Side-chain swaps in a minibinder against a bacterial RES domain-containing protein

Target, a bacterial RES domain-containing protein: MRVWRICRKPYVDIALDGIGGMYTSGRWHIKGHPIVYTATSAALAALEVLVHVDPLTAPTDLRLLAIEIPDDLTTEVLEPVTLPEDWHSVPAPASLQALGSSWLTSGRTAALNVPSAVITVERNFLLNPRHPEAQKIRIISDEAFTFDTRLL

Starting minibinder, 67 residues: GFNYENSPEFQVTLKILEEQAKELGLSEEKIEKAKKRIVEKFEAGEFPDYGDLYVYKVILKILKELQ

In silico complex, binder last:
Amino acid sequence: MRVWRICRKPYVDIALDGIGGMYTSGRWHIKGHPIVYTATSAALAALEVLVHVDPLTAPTDLRLLAIEIPDDLTTEVLEPVTLPEDWHSVPAPASLQALGSSWLTSGRTAALNVPSAVITVERNFLLNPRHPEAQKIRIISDEAFTFDTRLL
Amino acid sequence: GFNYENSPEFQVTLKILEEQAKELGLSEEKIEKAKKRIVEKFEAGEFPDYGDLYVYKVILKILKELQ
Repeated sequence: MRVWRICRKPYVDIALDGIGGMYTSGRWHIKGHPIVYTATSAALAALEVLVHVDPLTAPTDLRLLAIEIPDDLTTEVLEPVTLPEDWHSVPAPASLQALGSSWLTSGRTAALNVPSAVITVERNFLLNPRHPEAQKIRIISDEAFTFDTRLL
Repeated sequence: GFNYENSPEFQVTLKILEEQAKELGLSEEKIEKAKKRIVEKFEAGEFPDYGDLYVYKVILKILKELQ
């Protein structure tokens, strides 16, 4: 199956290492955990980036990465009905960060399929770079990406 | 703990910061000040948002303050 991630060109060679999770917390992890955030469509990947982009200063070196995941990659699925009511809030609730960090440290699965807080009926895939199966995950394309000017 | 100064991600971040500072015409002295400031923000954990692009906003803020 395919998932997508957008990053700046200098980060492409390390895009699957998830080292940014060591420095910063996200919605699904506490600082100190390598993690890779991906989306189940290129359009969702673009929207996940767009919510953080300043229209006047948007990066001009963005890359759209297609990432291939084996269909049999171990995956845990979280549904909104099992999550706290405020799971999609901004800022992210600490309970979600703890839940994702527990998944990372457990090593139960290589991927966690989660709802998007941006488009709640769509899915993001969180990848655990420390899971043994992570070595099966590959970047299969890397293309220049620019937001359509009507979006900015 | 983790030595982020030697991490590939931190080195990429420094390269981006330096390139953007040069494009703005900042002096070498101001470029070195910018590098020190981003180290301080990494040490303080001041990159709180989702995704790789949160560093982008922090870089722009540092460079704007040094212009």

All structures and binding effects here are computed predictions, not experimental measurements.

1. For this binder, D52W is predicted to hinder binding relative to the starting design, which is the initial reference. Binder D52 sits in a loop and forms a salt bridge with target R5. With tryptophan there, the complex cannot be modelled with confidence. The likely cost is the loss of the negative charge that pairs with the arginine, perhaps compounded by the bulk of the indole. D52 stays.

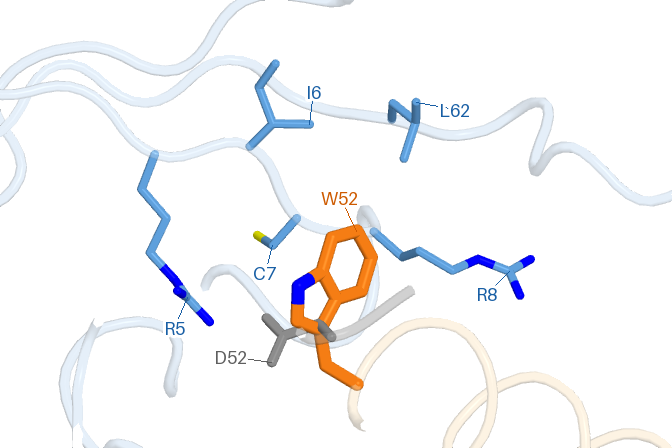
D52W near target R5, R8 and L62, with the old side chain in gray, the new one in orange and target residues in blue. In every panel, a dashed line is a polar contact in that particular model; the text counts only contacts that most of the models share.

2. Y54N is expected to weaken binding. In the reference, Y54 on binder helix 3 rests against target T24, while the asparagine design has no reliable placement on the target. A short polar amide probably cannot cover the surface that the aromatic ring covers. The swap is dropped.

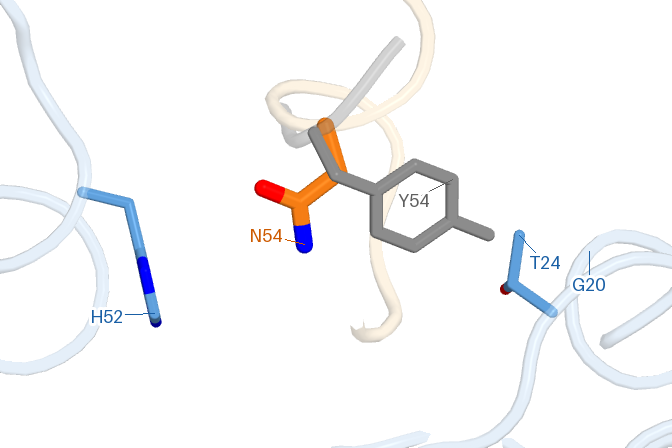
Y54N with target G20, T24 and H52.

3. With Y50F applied, binding to the target is presumably reduced. Binder loop residue Y50 lies against target Y37 and H52. Phenylalanine keeps the ring and removes only the hydroxyl, yet the bound arrangement becomes uncertain. This hints that the polar tip matters in this reference, although the tyrosine's contacts include no hydrogen bond that would explain it. Y50 is retained.

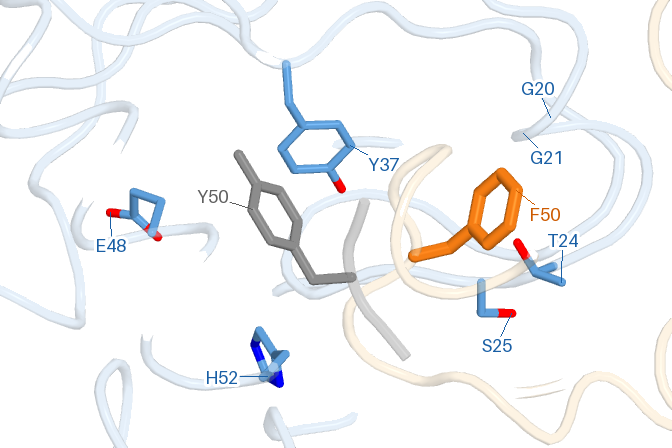
Y50F among target T24, S25, Y37, E48 and H52.

4. For this binder, Y50K hinders predicted binding. The swap replaces the ring that meets target Y37 and H52 with a flexible, positively charged chain, and no dependable complex emerges. Either the lost ring or the added charge could be responsible, and this design does not separate them. The reference is unchanged.

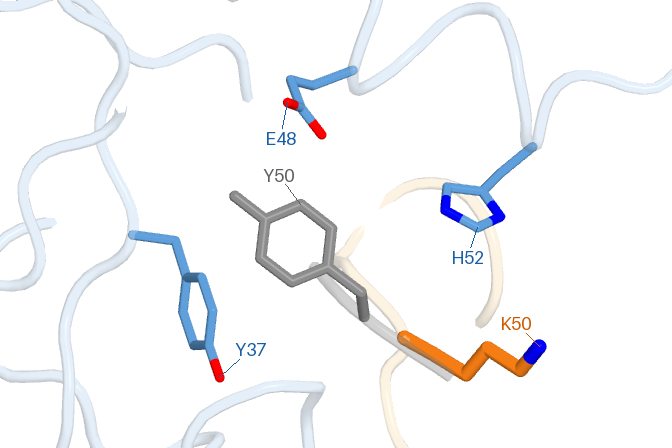
Y50K with target Y37, E48 and H52.

5. V12L is expected to weaken binding. V12, on binder helix 1, nestles against target P10 and Y11. Leucine is also hydrophobic, but it reaches farther and branches at a different carbon, and the design cannot be placed with confidence. The fit may be too close for a longer side chain. V12 stays.

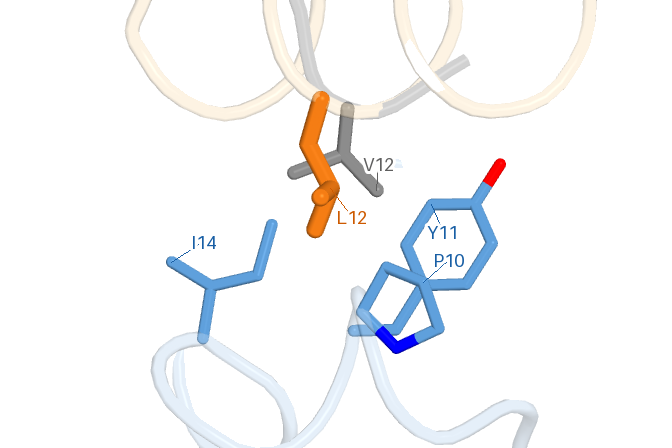
V12L laid onto the reference pose, beside target P10, Y11 and I14.

6. With Y50V applied, binding is presumably reduced. Valine is probably too short to reproduce the tyrosine's contact with target Y37 and H52, though the modelled complex is too uncertain to show this. In the starting background, an aromatic, a cationic and a small hydrophobic replacement all rank below tyrosine, which remains in the reference.

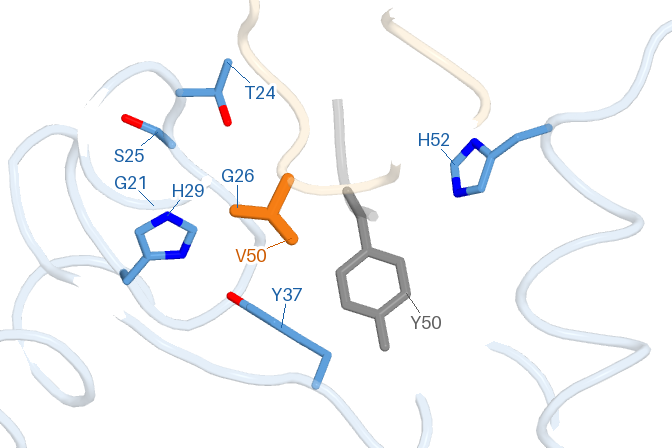
Y50V laid onto the reference pose, with target T24, S25, H29, Y37 and H52.

7. For this binder, Y56K is predicted to hinder binding. Y56 on binder helix 3 hydrogen-bonds to the backbone of target T57 and A58 and to the T57 side chain, and it lies along that target loop as far as P59. The lysine design has no trustworthy bound structure. Lysine can donate hydrogen bonds, but it lacks the flat ring that plausibly holds a polar tip in place here. The swap is dropped.

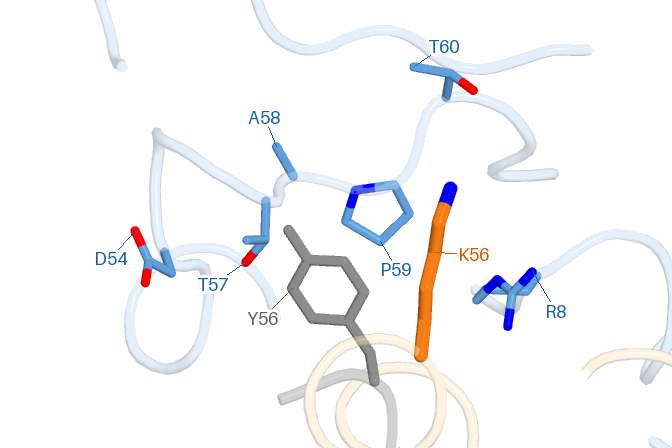
Y56K with target R8, T57, A58 and P59.

8. F10V is expected to improve binding greatly. F10 on binder helix 1 only grazes target Y23, whereas the smaller valine packs against it. Elsewhere, binder Y56 gains a hydrogen bond to the backbone of target D54, and binder E9 loses its bond to the backbone of target G20. Removing the bulky ring may let the helix settle differently, but these modest contact changes do not fully explain so large a gain. This design becomes the reference.

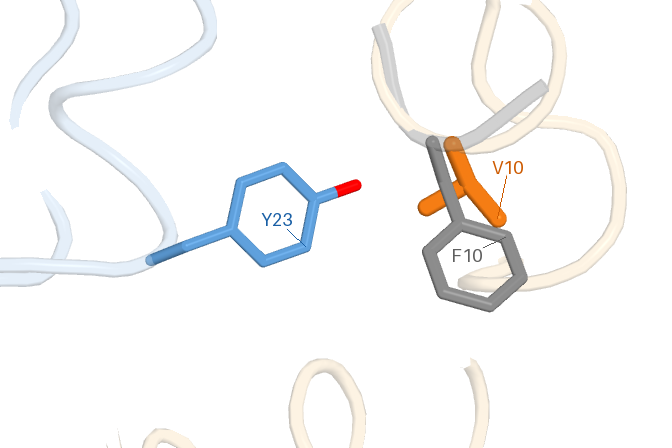
F10V beside target Y23.

9. With D49L applied, binding is presumably much reduced. Binder loop residue D49 makes only marginal contact with target T24, S25 and H52, yet the leucine design finds no convincing position on the target. Direct contacts do not account for the loss. Aspartate often steadies turns, so it may shape the binder loop, or simply suit these polar surroundings better than leucine. D49 stays.

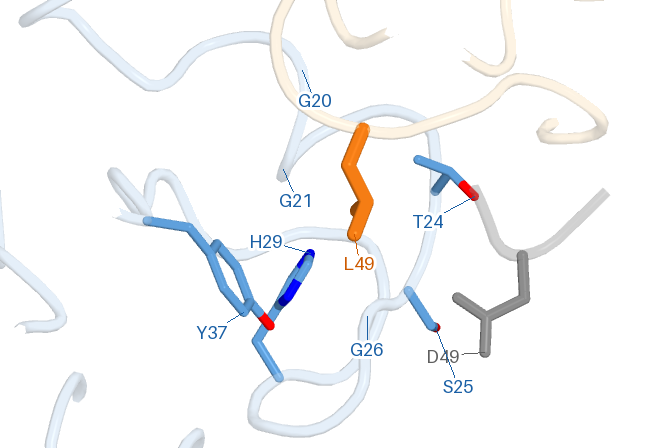
D49L laid onto the reference pose, near target T24, S25, H29 and Y37.

10. For this binder, Q20R strongly hinders predicted binding. Q20 on binder helix 1 hydrogen-bonds to target R8, and with arginine in its place the complex is no longer reliably modelled. A neutral amide that can accept a hydrogen bond gives way to a long cation, so repulsion from target R8 is a reasonable inference. The swap is dropped.

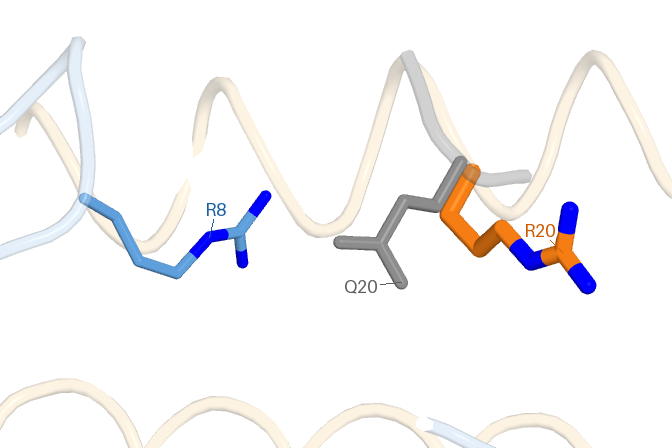
Q20R beside target R8.

11. K57N is expected to leave binding about as it is. In the current reference, K57 on binder helix 3 just brushes target H52, while asparagine hydrogen-bonds to that residue's backbone. Neighbouring binder Y56 gains packing against target R8 but loses its bond to the backbone of target D54. The changes may roughly cancel, and the reference keeps K57.

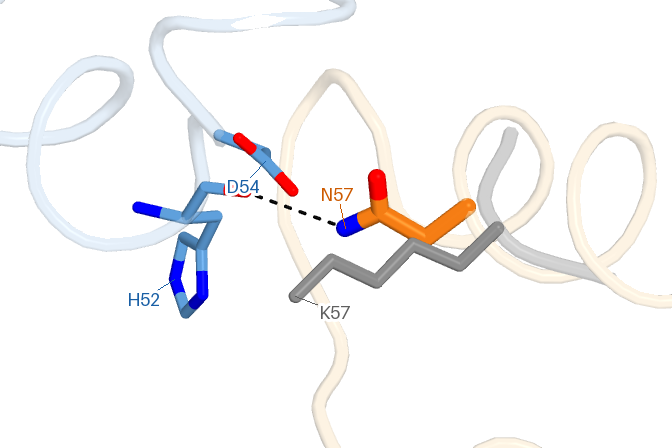
K57N with target H52 and D54.

12. With I16D applied, binding to the target is presumably enhanced. I16 on binder helix 1 leans on target P10 and Y11. Aspartate keeps the proline contact and adds a salt bridge with target R8. The backbones of binder G45 and F47 gain hydrogen bonds to target K31 and T24, respectively, and binder L53 now meets target H52. Binder Q20 loses its bond to target R8, as does binder Y56 to the backbone of target D54. A charged partner for the arginine plausibly outweighs these losses. The reference now carries F10V and I16D.

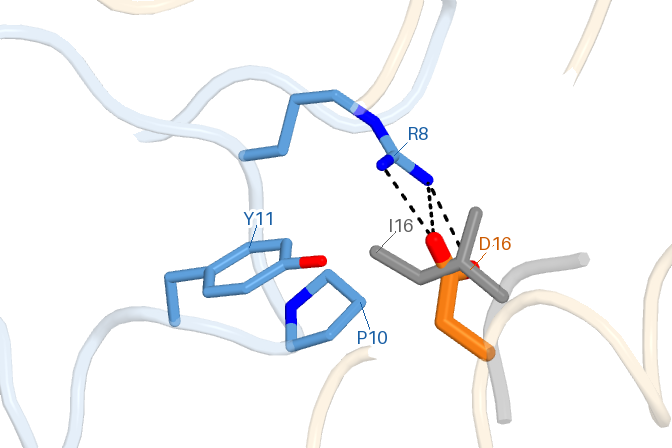
I16D with target R8, P10 and Y11.

13. For this binder, G51Q is predicted to hinder binding. Binder loop residue G51 scarcely reaches target H52, and glutamine adds packing against target Y37. The design ranks lower despite that addition, so the contacts do not explain the result. Glycine may permit a loop conformation that a residue with a side chain strains. G51 stays.

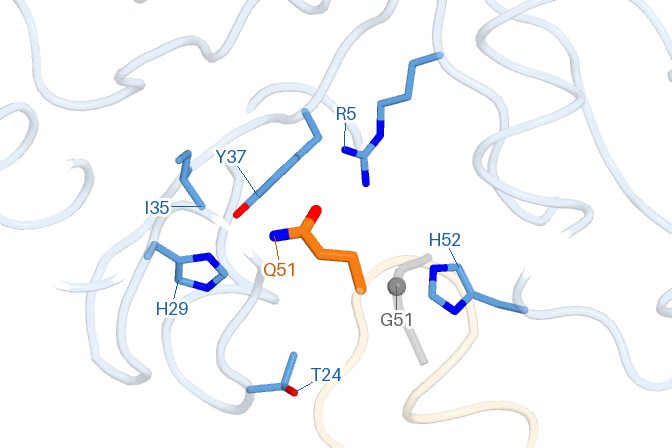
G51Q among target R5, H29, I35, Y37 and H52.

14. Y50T is expected to leave binding roughly unchanged. In this reference, binder Y50 only skims target H52 and no longer rests on target Y37. Threonine packs against the histidine, while the backbone bond from binder F47 to target T24 and the contact of binder L53 with target V49 disappear. The ring seems to contribute less than in the starting design, which may be why replacing it is now tolerated. The swap is not carried forward.

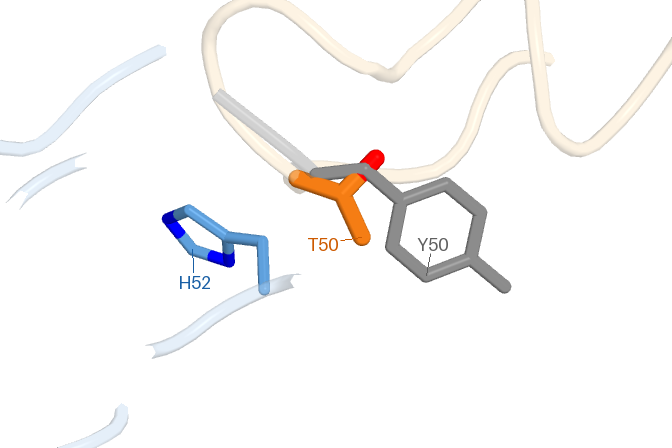
Y50T beside target H52.

15. With Y50E applied, binding is presumably enhanced. Glutamate, like the tyrosine before it, has only glancing contact with target H52. The gains appear in the binder's N-terminal loop, where F2 packs against target I19 and M22 and binder Y4 against target M22. No local contact explains the improvement, which may come from a shift in how the binder sits, in a background that no longer depends on the ring. Y50E joins F10V and I16D in the reference.

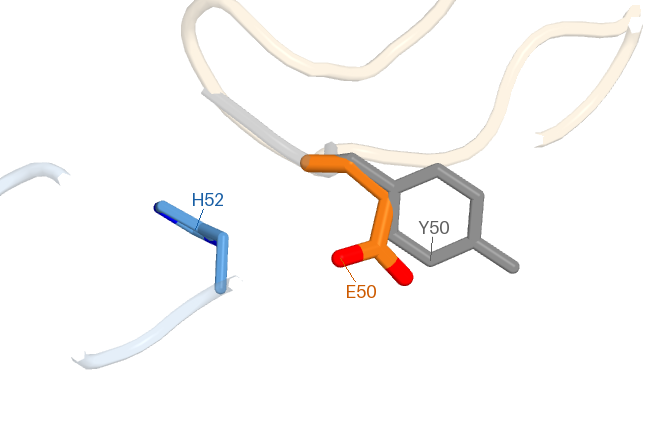
Y50E beside target H52.

16. For this binder, D16E strongly hinders predicted binding. Both acids form the salt bridge with target R8 and lie near the like charge of target D61, but glutamate gives up the packing against target P10. Binder Y4 loses its contact with target M22 and its backbone bond to target Y23, and binder V12 parts from target I14. In return, binder E9 bonds to the backbone of target G20 and binder V10 regains packing against target Y23. The extra methylene may displace helix 1 while the salt bridge holds. D16 stays.

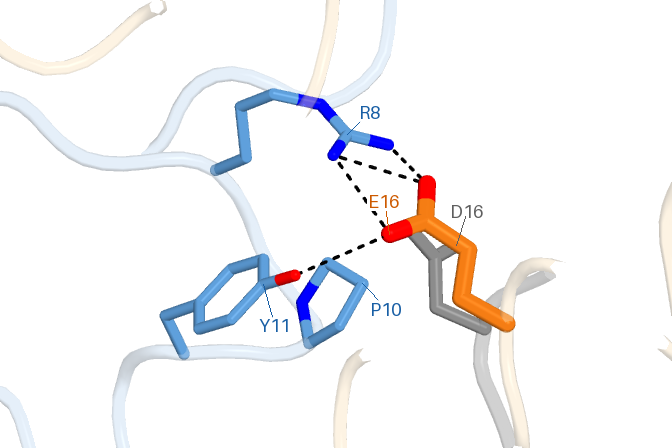
D16E with target R8, P10 and Y11.

17. V12M is expected to weaken binding sharply. Binder V12 fits against target P10, Y11 and I14, and methionine keeps the tyrosine and isoleucine but loses the proline. Binder D16 gains a hydrogen bond and packing with target Y11, but binder F2 comes away from target I19, M22 and Y23. As with leucine, a longer side chain seems to fit poorly, possibly shifting the helix and the loop before it. The swap is dropped.

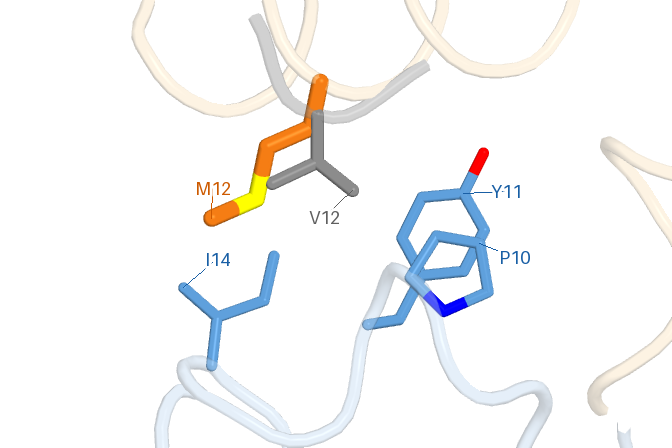
V12M with target P10, Y11 and I14.

18. With T13A applied, binding is presumably maintained. T13 on binder helix 1 hydrogen-bonds to target Y11, which alanine hardly touches. Binder D16 picks up a hydrogen bond and packing with that tyrosine and is no longer close to target D61, while binder P8 loses contact with target I14. The aspartate may compensate for the missing hydroxyl. The reference keeps T13.

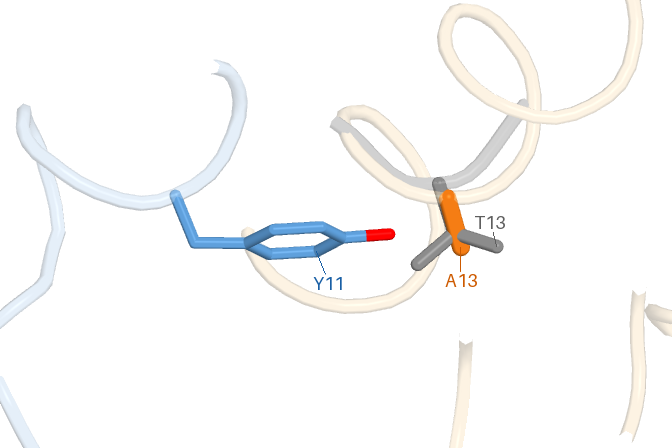
T13A beside target Y11.

The highest-ranked design carries F10V, I16D and Y50E. Its interface is modelled with confidence, and it is predicted to bind far better than the starting design.

Final sequence: GFNYENSPEVQVTLKDLEEQAKELGLSEEKIEKAKKRIVEKFEAGEFPDEGDLYVYKVILKILKELQ

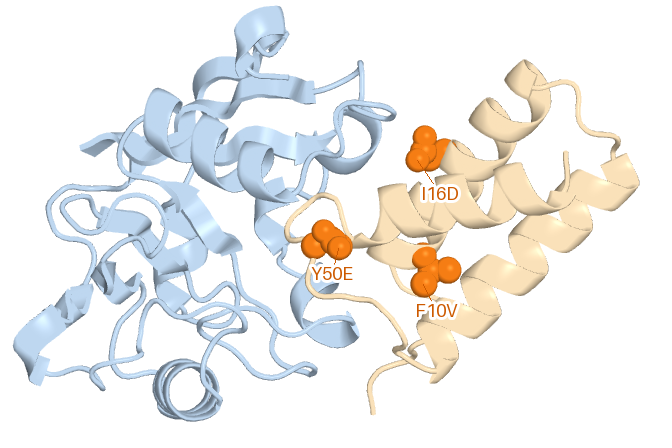
The whole final complex, with the target in pale blue, the binder in pale orange and the side chains that differ from the start as orange spheres.

Along binder helix 1, the predictions favor compact side chains: valine over phenylalanine at 10, valine at 12 against target P10, Y11 and I14, and aspartate at 16 to pair with target R8. The benefit of binder V10 may be indirect, since its packing against target Y23 does not persist in the final complex. That tyrosine is instead surrounded by binder F2, Y4, S7, E9, F42 and F47, with the N-terminal aromatics also covering target M22.

In the binder loop before helix 3, the predictions favor aspartate at 49, glycine at 51 and aspartate at 52, the partner of target R5. Position 50 depends on its background: tyrosine is preferred over the alternatives tried while it rests on target Y37 and H52, and glutamate once F10V and I16D are present. On binder helix 3, tyrosines are favored at 54, against target T24, and at 56, along the target loop from T57 to P59. Binder positions 13 and 57 tolerate alanine and asparagine, respectively.

The predictions argue against longer side chains at binder position 12, a longer acid at 16, positive charge at 20 or 56 near target R8, and hydrophobic replacements for the loop aspartates. Against this target, they favor side chains that match in length as well as in charge.